# Nanobody binder to ZapA: substitutions at the CDR2 and CDR3 interface

The target is the bacterial cell division protein ZapA, and the binder is a nanobody (VHH). Every structure and every binding outcome on this page is computed; nothing here has been measured.

Target, ZapA: MSREIEVQITGKKFVFQLADDVQPEEFLQVVEYVENKINKIKSRMNELDSLKLGLLTSINIAQDLFSLKKENEKLAQILGRIDTLLSPESEDGKLTVSLSS
Starting binder: EVQLLESGGGLVQPGGSLRLSCAASGRTSSIKAYGWFRQAPGKGREFVATISTRTTLTYYGDSVKGRFTISRDNSKNTAYLQMNSLRAEDTAVYYCAANDGEDGVSISESGYAYWGQGTQVTVSS

The predicted pose of the binder on its target:
């Protein structure tokens, strides 16, 4: 069952429907993250209308997402290097250690 | 370190109002959120309200929504809880809490690193 949550964002009240697998605390952290991004854009730019502000905020969040995706790719490469270094000697044709996520 | 000192508790009749204050001292620039919790006799500690120091985000427990208002004044390093339309079930020790972690606001006790000593609120006819 969905649950309603009332939060204040940019000084205005909003009501959201949360899916059962979304914890209220996690959602509150997402909301604070978004408003913090909005505030940073406002501090750097003059007289943005709501559409431009929303678009710039969305792009900024997407940049964070893609940066995190790149970091995850680097971590996967590091784990691959560790897996290669942990490969056993090829004596007696034995043992490969595989790491999977 | 952060120290928290609550004030404003007392005895009030049902339907009345009280305003609690929570003055922070020490390394207060690190505070990212304030929270209010309460504990009635023989019960566990219940989340009341939380406020971000960085944004306008506020959130309330269901039992107090519409009656209580959390606010803060960062220049005074103080959080407030305005309690209106008080009921007997609001009788409890009220605790101020603060979080200096980047996660900010929380509805759980474990989300707050610093706690005040509590202030008693008693609602009785």
């Amino acid at each position: 069952m969905s649950r309603e949550i009332e939060v204040q964002i940019t000084g205005k009240k909003f009501v959201f429907q949360l899916a059962d697998d979304v914890q209220p605390e996690e959602f509150l952290q997402v909301v604070e993250y978004v408003e913090n991004k909005i505030n940073k854009i406002k501090s750097r730019m003059n007289e943005l209308d709501s559409l431009k502000l929303g678009l710039l905020t969305s792009i900024n969040i997407a940049q964070d997402l893609f940066s995190l995706k790149k970091e995850n790719e680097k971590l996967a490469q590091i784990l691959g290097r560790i897996d290669t270094l942990l490969s056993p000697e090829s004596e007696d044709g034995k043992l490969t250690v595989s790491l999977s996520s | 370190e952060v120290q928290l000192l609550e004030s404003g508790g007392g005895l009030v009749q049902p339907g009345g109002s009280l305003r609690l204050s929570c003055a922070a001292s020490g390394r207060t620039s690190s505070i990212k959120a304030y929270g209010w919790f309460r504990q009635a006799p023989g019960k566990g500690r219940e989340f009341v309200a939380t406020i971000s120091t960085r944004t306008t985000l506020t959130y309330y427990g269901d039992s107090v929504k519409g009656r209580f208002t959390i606010s803060r004044d960062n220049s005074k390093n103080t959080a407030y809880l305005q309690m209106n339309s008080l009921r007997a079930e609001d009788t409890a020790v009220y605790y101020c809490a603060a979080n200096d972690g980047e996660d900010g606001v929380s509805i759980s006790e474990s989300g707050y690193a610093y706690w005040g000593q509590g202030t008693q609120v008693t609602v009785s006819s």

Residues are numbered sequentially along each chain shown, so binder positions do not follow an antibody numbering scheme.

The site on ZapA combines a strand (I5 to I9), the loop residue T10 and a helical stretch from P24 to N39. It has greasy patches at I5, V7, L28 and V31, and a strongly acidic side at E25, E32 and E35. In the starting model, binder CDR2 covers most of it: S52 and R54 reach E32, T55 and T56 sit by E35, and L57 and Y59 cover the greasy residues. Binder CDR3 adds D103 against Q29, and S106 and I107 at E25.

1. R54N and T56N, both in CDR2, are made together. The paired substitution appears to impair binding to the target, so the working design is unchanged. Before the change, binder R54 forms a salt bridge with target E32, while T56 hydrogen-bonds to E35 and to the backbone of T10. Afterwards the model gives no dependable placement for either asparagine. R54N removes a positive charge facing an acidic residue, which probably costs something, but the pair cannot be separated.

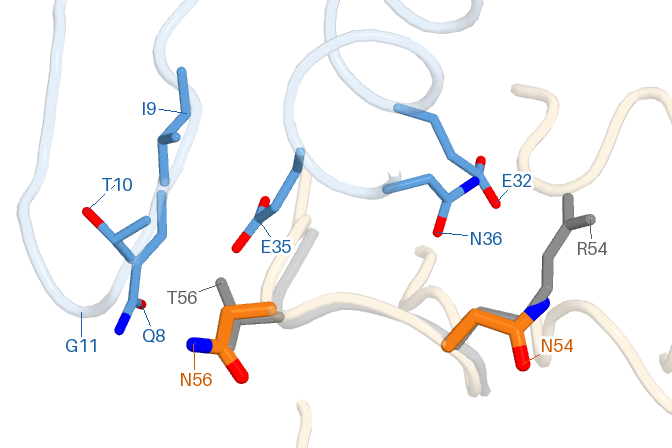
Close-up of R54N and T56N near target residues T10, E32 and E35, with the old side chains in gray, the new ones in orange and the target's residues in blue. Each close-up shows one of several predicted models, with close polar atoms joined by dashes; the description keeps to bonds found in a majority of the models.

2. T58I changes the CDR2 residue just before Y59. Variant T58I on the binder; predicted affinity increases greatly relative to the working design, and the substitution is carried forward. T58 has only marginal contact with target V7 and Q8. I58 lies against Q8 and also pairs with it backbone to backbone. The larger, greasier side chain probably helps by covering more of the strand.

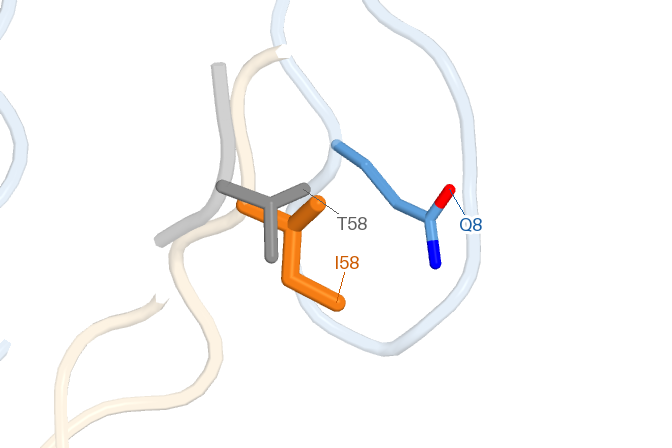
Close-up of T58I beside target residue Q8.

3. L57I in CDR2 is combined with V105Q in CDR3. The L57I, V105Q variant is thought to leave this binder far less able to bind the target, and neither substitution is kept. Binder L57 fills a greasy area formed by target V7, L28 and V31, next to E32, and V105 hydrogen-bonds to E32 through its backbone. Neither replacement has a reliable modelled position. Isoleucine is as greasy as leucine but branches differently, so shape may matter at 57; the polar glutamine at 105 could equally be responsible.

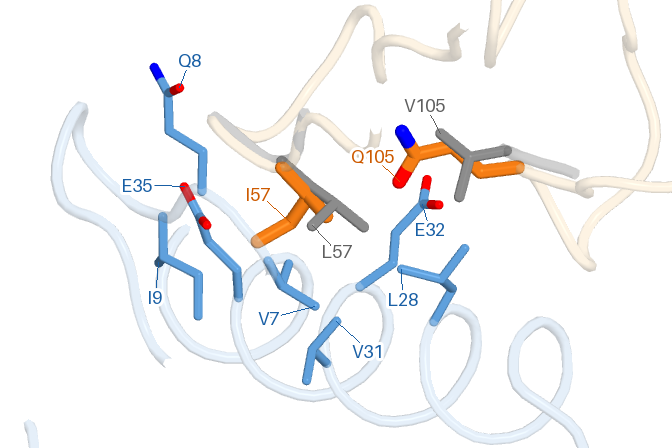
Close-up of L57I and V105Q near target residues V7, L28, V31 and E32.

4. T55N and T56S alter neighbouring threonines in CDR2. Note re T55N with T56S: the pair is predicted to weaken affinity for the target by a large margin, and the working design stays as it is. T55 rests on target E35 and N36. T56 touches T10 and E35, and hydrogen-bonds to both. The new residues cannot be placed with confidence. Serine keeps the hydroxyl of threonine but loses its methyl group, so the hydroxyl alone may not be enough at 56, though T55N could also be the cause.

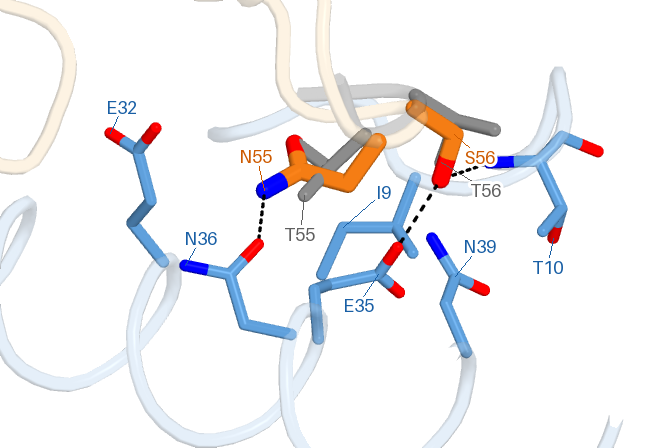
Close-up of T55N and T56S near target residues T10, E35 and N36.

5. I58T returns position 58 to threonine, alongside N99S in CDR3. In this binder, I58T with N99S reduces predicted binding, and I58 stays. T58 keeps the backbone pairing with target Q8 but no longer lies against its side chain. Nearby, binder T56 loses its packing against E35 and gains contacts with Q8 and G11, while Y59 leaves E6. Residue 99 has no steady target contact before or after, so the lost greasy surface at 58 is the likelier reason.

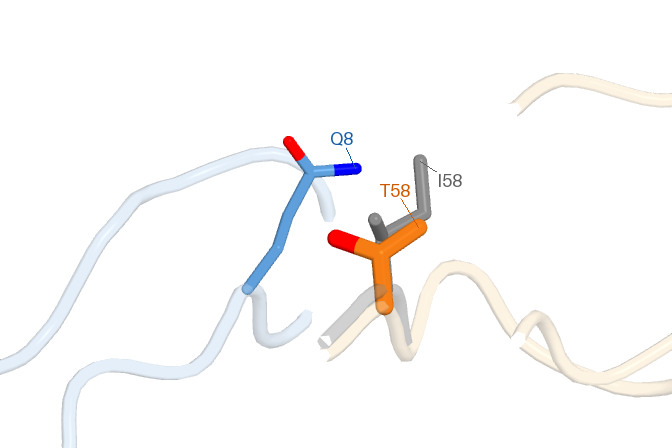
Close-up of I58T beside target residue Q8.

6. T55E and T56E place two acids side by side in CDR2. The double substitution appears to impair binding to the target severely, and it is dropped. The threonines it replaces sit against E35, with T55 also touching N36 and T56 hydrogen-bonding to T10 and E35. The model finds no settled position for either glutamate. Adding negative charge beside an acidic target residue is probably unfavourable, but the pair does not show which position suffers more.

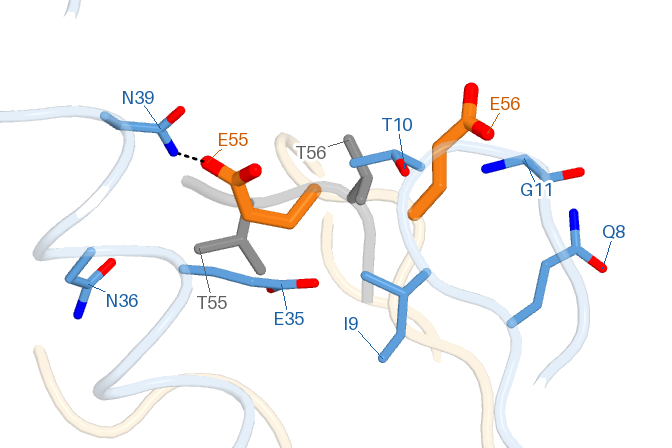
Close-up of T55E and T56E near target residues T10, E35 and N36.

7. I58L in CDR2 is tried with S106T in CDR3. Variant I58L, S106T on the binder; predicted affinity decreases relative to the working design, which is retained. L58 keeps everything I58 does at target Q8, both the backbone pairing and the side-chain contact. The visible losses are elsewhere: T106 has only slight contact with E25 where S106 hydrogen-bonds to it, I107 loses its backbone hydrogen bond to E25, and T55 leaves N36. The weakened contact around E25 may explain the result, but the two substitutions are not separated.

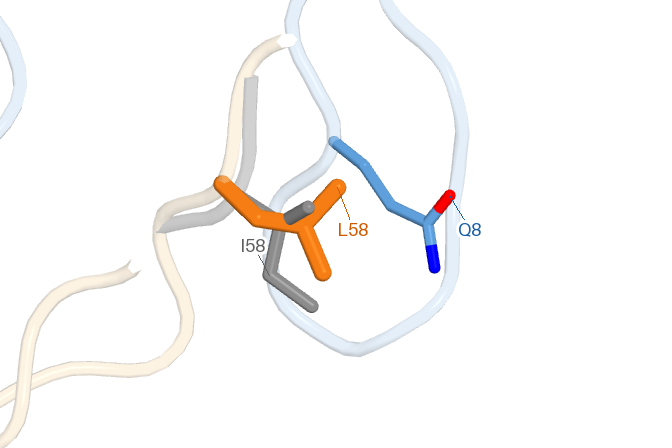
Close-up of I58L beside target residue Q8.

8. S52L puts a greasy side chain near the acidic helix. The S52L variant is thought to leave this binder about as able to bind the target, and the working design keeps S52. S52 hydrogen-bonds to target E32, whereas L52 merely rests against it. Binder V105 gains contact with L28 and Q29, while T55 leaves N36 and L57 leaves E32. The gains and losses plausibly cancel.

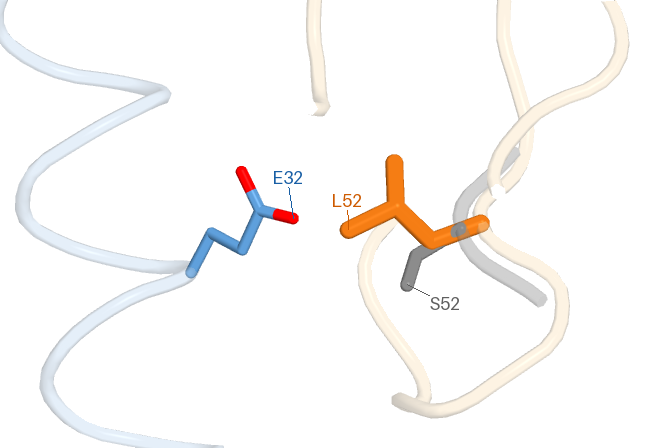
Close-up of S52L beside target residue E32.

9. T56L in CDR2 is paired with D103Y in CDR3. Note re T56L with D103Y: the pair is predicted to weaken affinity for the target by a large margin, and neither is adopted. T56 hydrogen-bonds to target T10 and E35, and D103 sits against Q29. Neither new side chain has a trustworthy position in the model. Leucine cannot replace the side-chain hydrogen bonds of threonine, a likely cost, although D103Y may contribute too.

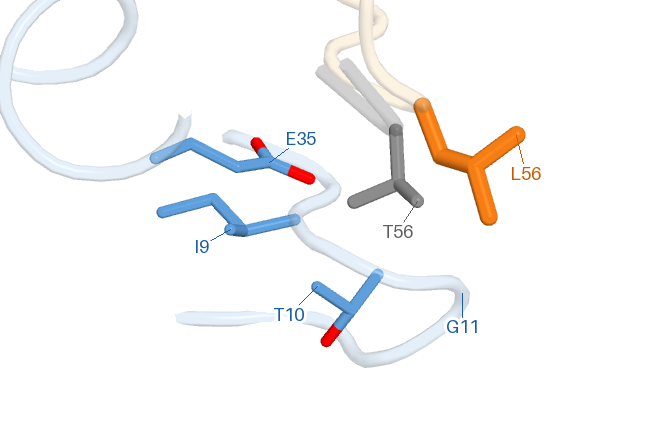
Close-up of T56L near target residues T10 and E35.

10. T55K is made alone, so its effect can be read directly. In this binder, T55K greatly reduces predicted binding, and T55 remains. T55 rests on target E35 and N36; the lysine has no dependable placement. Its positive charge might be expected to suit E32 and E35, so charge attraction is evidently not enough here. Lysine's greater size is one possible reason for the loss.

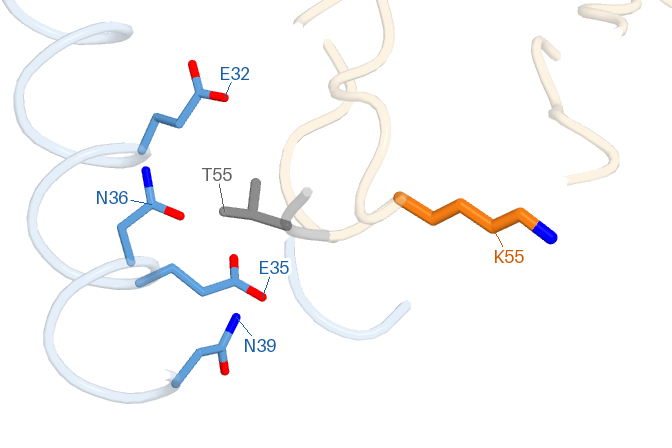
T55K laid onto the pose of the earlier design, near target residues E32, E35 and N36.

11. T55M in CDR2 is combined with I107K in CDR3. The pair appears to impair binding to the target severely, and the working design is unchanged. T55 touches E35 and N36, while I107 hydrogen-bonds to E25 through its backbone. The model leaves both replacements without a firm position. Methionine is uncharged but much bulkier than threonine, which again makes size a plausible problem at 55, with the caveat that I107K is present as well.

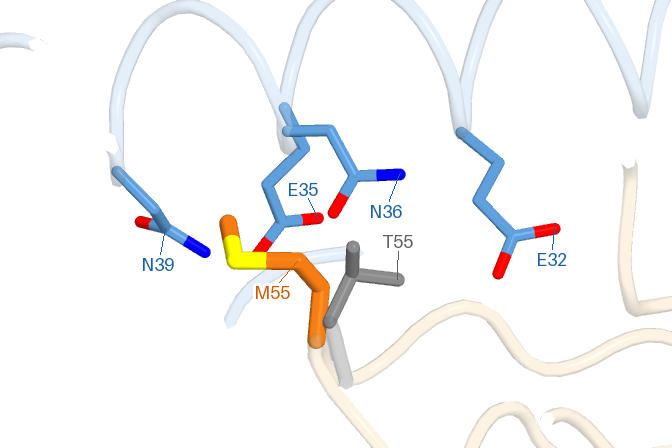
T55M laid onto the pose of the earlier design, near target residues E32, E35 and N36.

12. G101R and D103G are both in CDR3. Variant G101R, D103G on the binder; predicted affinity increases relative to the working design, and both substitutions are carried forward. G101 has no steady target contact, but R101 forms a salt bridge with E25. D103 sits against Q29, and G103 has only slight contact with Q29 and E32. Together the changes add a positive charge and remove a negative one near an acidic surface, which probably helps; their separate shares are unknown.

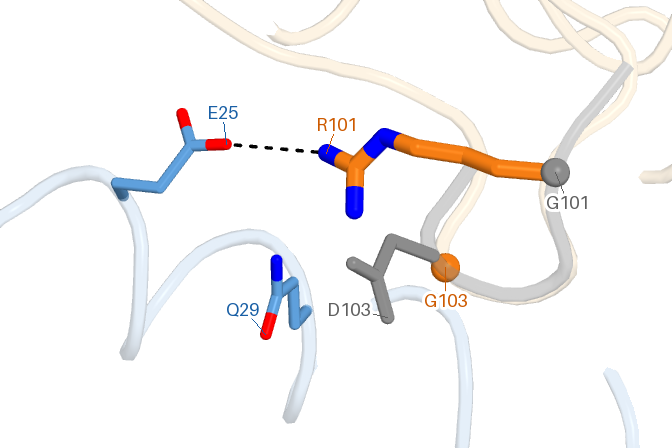
Close-up of G101R and D103G near target residues E25 and Q29.

13. I58T is tried again, this time with I107V in CDR3. The I58T, I107V variant is thought to leave this binder far less able to bind the target, and both isoleucines stay. T58 now has only marginal contact with target E6, V7 and Q8, and the backbone pairing with Q8 is gone. V107 keeps the backbone hydrogen bond to E25 but not the side-chain contact. Both new residues are smaller, so lost contact area is a reasonable explanation.

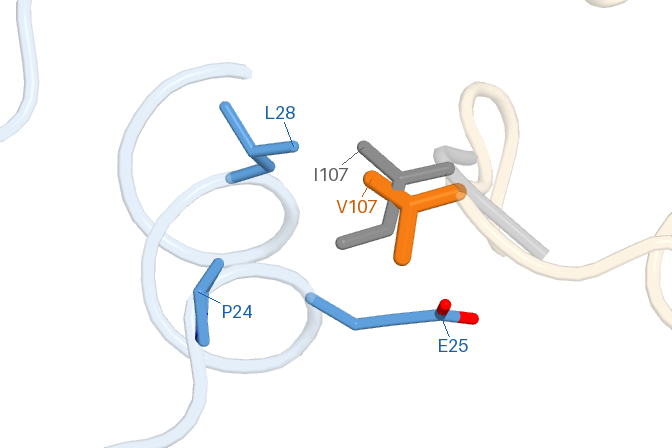
Close-up of I107V near target residues P24, E25 and L28.

14. T56A and Y59F each remove a hydroxyl from CDR2. Note re T56A with Y59F: the pair is predicted to weaken affinity for the target by a large margin, and the working design is kept. T56 hydrogen-bonds to T10 and E35, and Y59 lies over I5, E6 and L28. Neither replacement is placed reliably. Alanine cannot make the side-chain hydrogen bonds of T56, which may account for much of the loss, but Y59F is not tested separately.

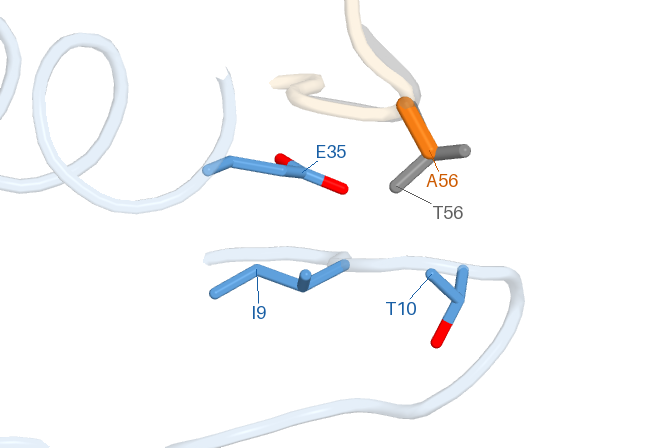
Close-up of T56A near target residues T10 and E35.

15. A33S in CDR1 is made with S106Y in CDR3. In this binder, A33S with S106Y boosts predicted binding, and both are carried forward. Residue 33 has no steady target contact either way. S106 hydrogen-bonds to target E25; Y106 gives that up and lies against the same residue. T55 gains a hydrogen bond to E32, and the backbone hydrogen bond of V105 moves from E32 to Q29. The larger aromatic surface at 106 may be what helps, but A33S cannot be excluded.

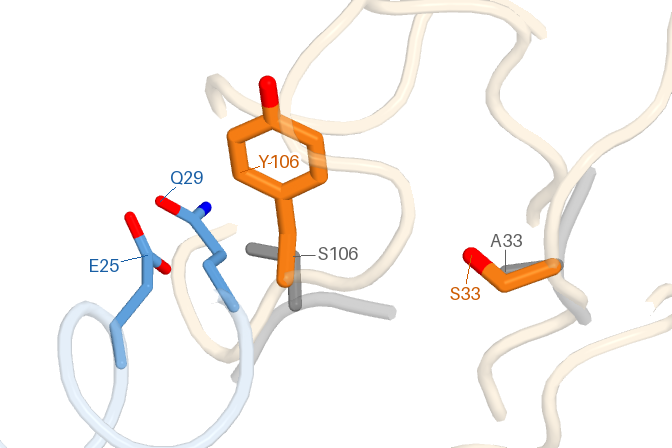
Close-up of A33S and S106Y near target residues E25 and Q29.

16. I107N swaps a greasy CDR3 side chain for a polar one. The substitution appears to have almost no effect on binding to the target, and the working design keeps I107. N107 retains the backbone hydrogen bond to E25 and the contact with E25 and L28, losing only P24. Elsewhere Y106 gains Q29, while L57 leaves L28 and V105 leaves Q29. The retained contacts probably explain the small change.

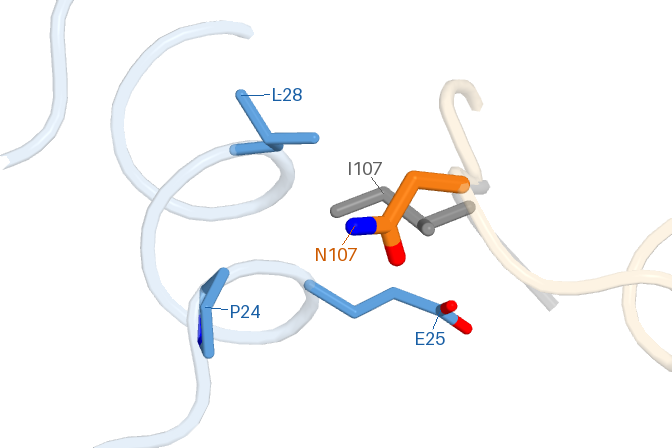
Close-up of I107N near target residues P24, E25 and L28.

17. Y59V in CDR2 is paired with S108D in CDR3. Variant Y59V, S108D on the binder; predicted affinity decreases relative to the working design, and neither is adopted. Y59 covers target I5, E6 and L28; the smaller V59 reaches only V7 and L28. S108 hydrogen-bonds to E25 through both backbone and side chain, while D108 keeps only the backbone bond and brings a like charge close to E25. New salt bridges from R54 to E32 and K65 to E6 do not make up for this. Either substitution could be to blame.

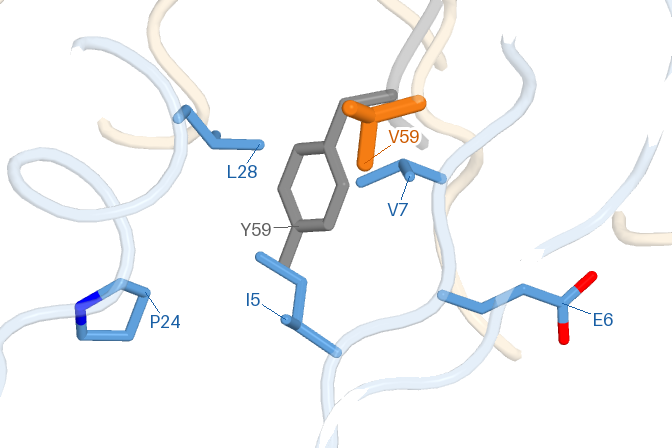
Close-up of Y59V near target residues I5, E6, V7 and L28.

The overall best is therefore the working design from variant 15, carrying A33S, T58I, G101R, D103G and S106Y. It is predicted to bind far better than the starting binder.

Final binder: EVQLLESGGGLVQPGGSLRLSCAASGRTSSIKSYGWFRQAPGKGREFVATISTRTTLIYYGDSVKGRFTISRDNSKNTAYLQMNSLRAEDTAVYYCAANDREGGVYISESGYAYWGQGTQVTVSS

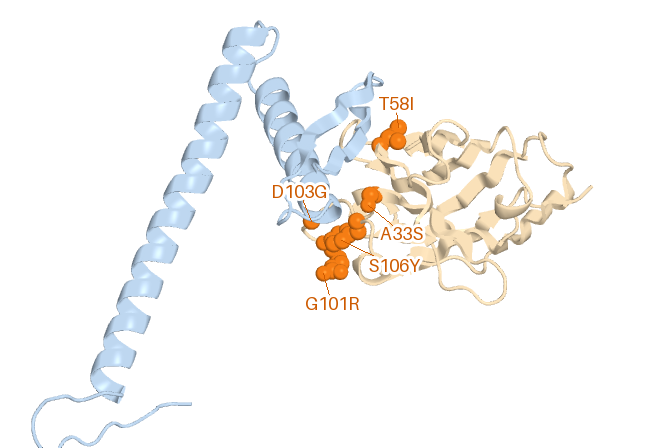
The whole modelled complex, with ZapA in pale blue, the nanobody in pale orange and the side chains that differ from the start as orange spheres.

What this target wants from a binder

The predictions favor a CDR2 that fits closely between the ZapA strand and helix. Position 55 wants a small threonine: lysine fails there on its own, and asparagine, glutamate and methionine fail in company. Position 56 also favors threonine, which hydrogen-bonds to T10 and E35; all five alternatives do worse, though always beside another substitution. Position 58 wants a greasy side chain against Q8, with isoleucine the best supported. Leucine at 57 and tyrosine at 59 cover the greasy residues, and their replacements do worse, but only in pairs.

In CDR3, the predictions favor positive charge near E25, as with R101, and an aromatic residue at 106, with the doubt that each arrived with a partner. Position 107 tolerates asparagine, and position 52 tolerates leucine. The main things to avoid are extra negative charge near E25, E32 and E35, and bulk at 55, even when its charge looks complementary.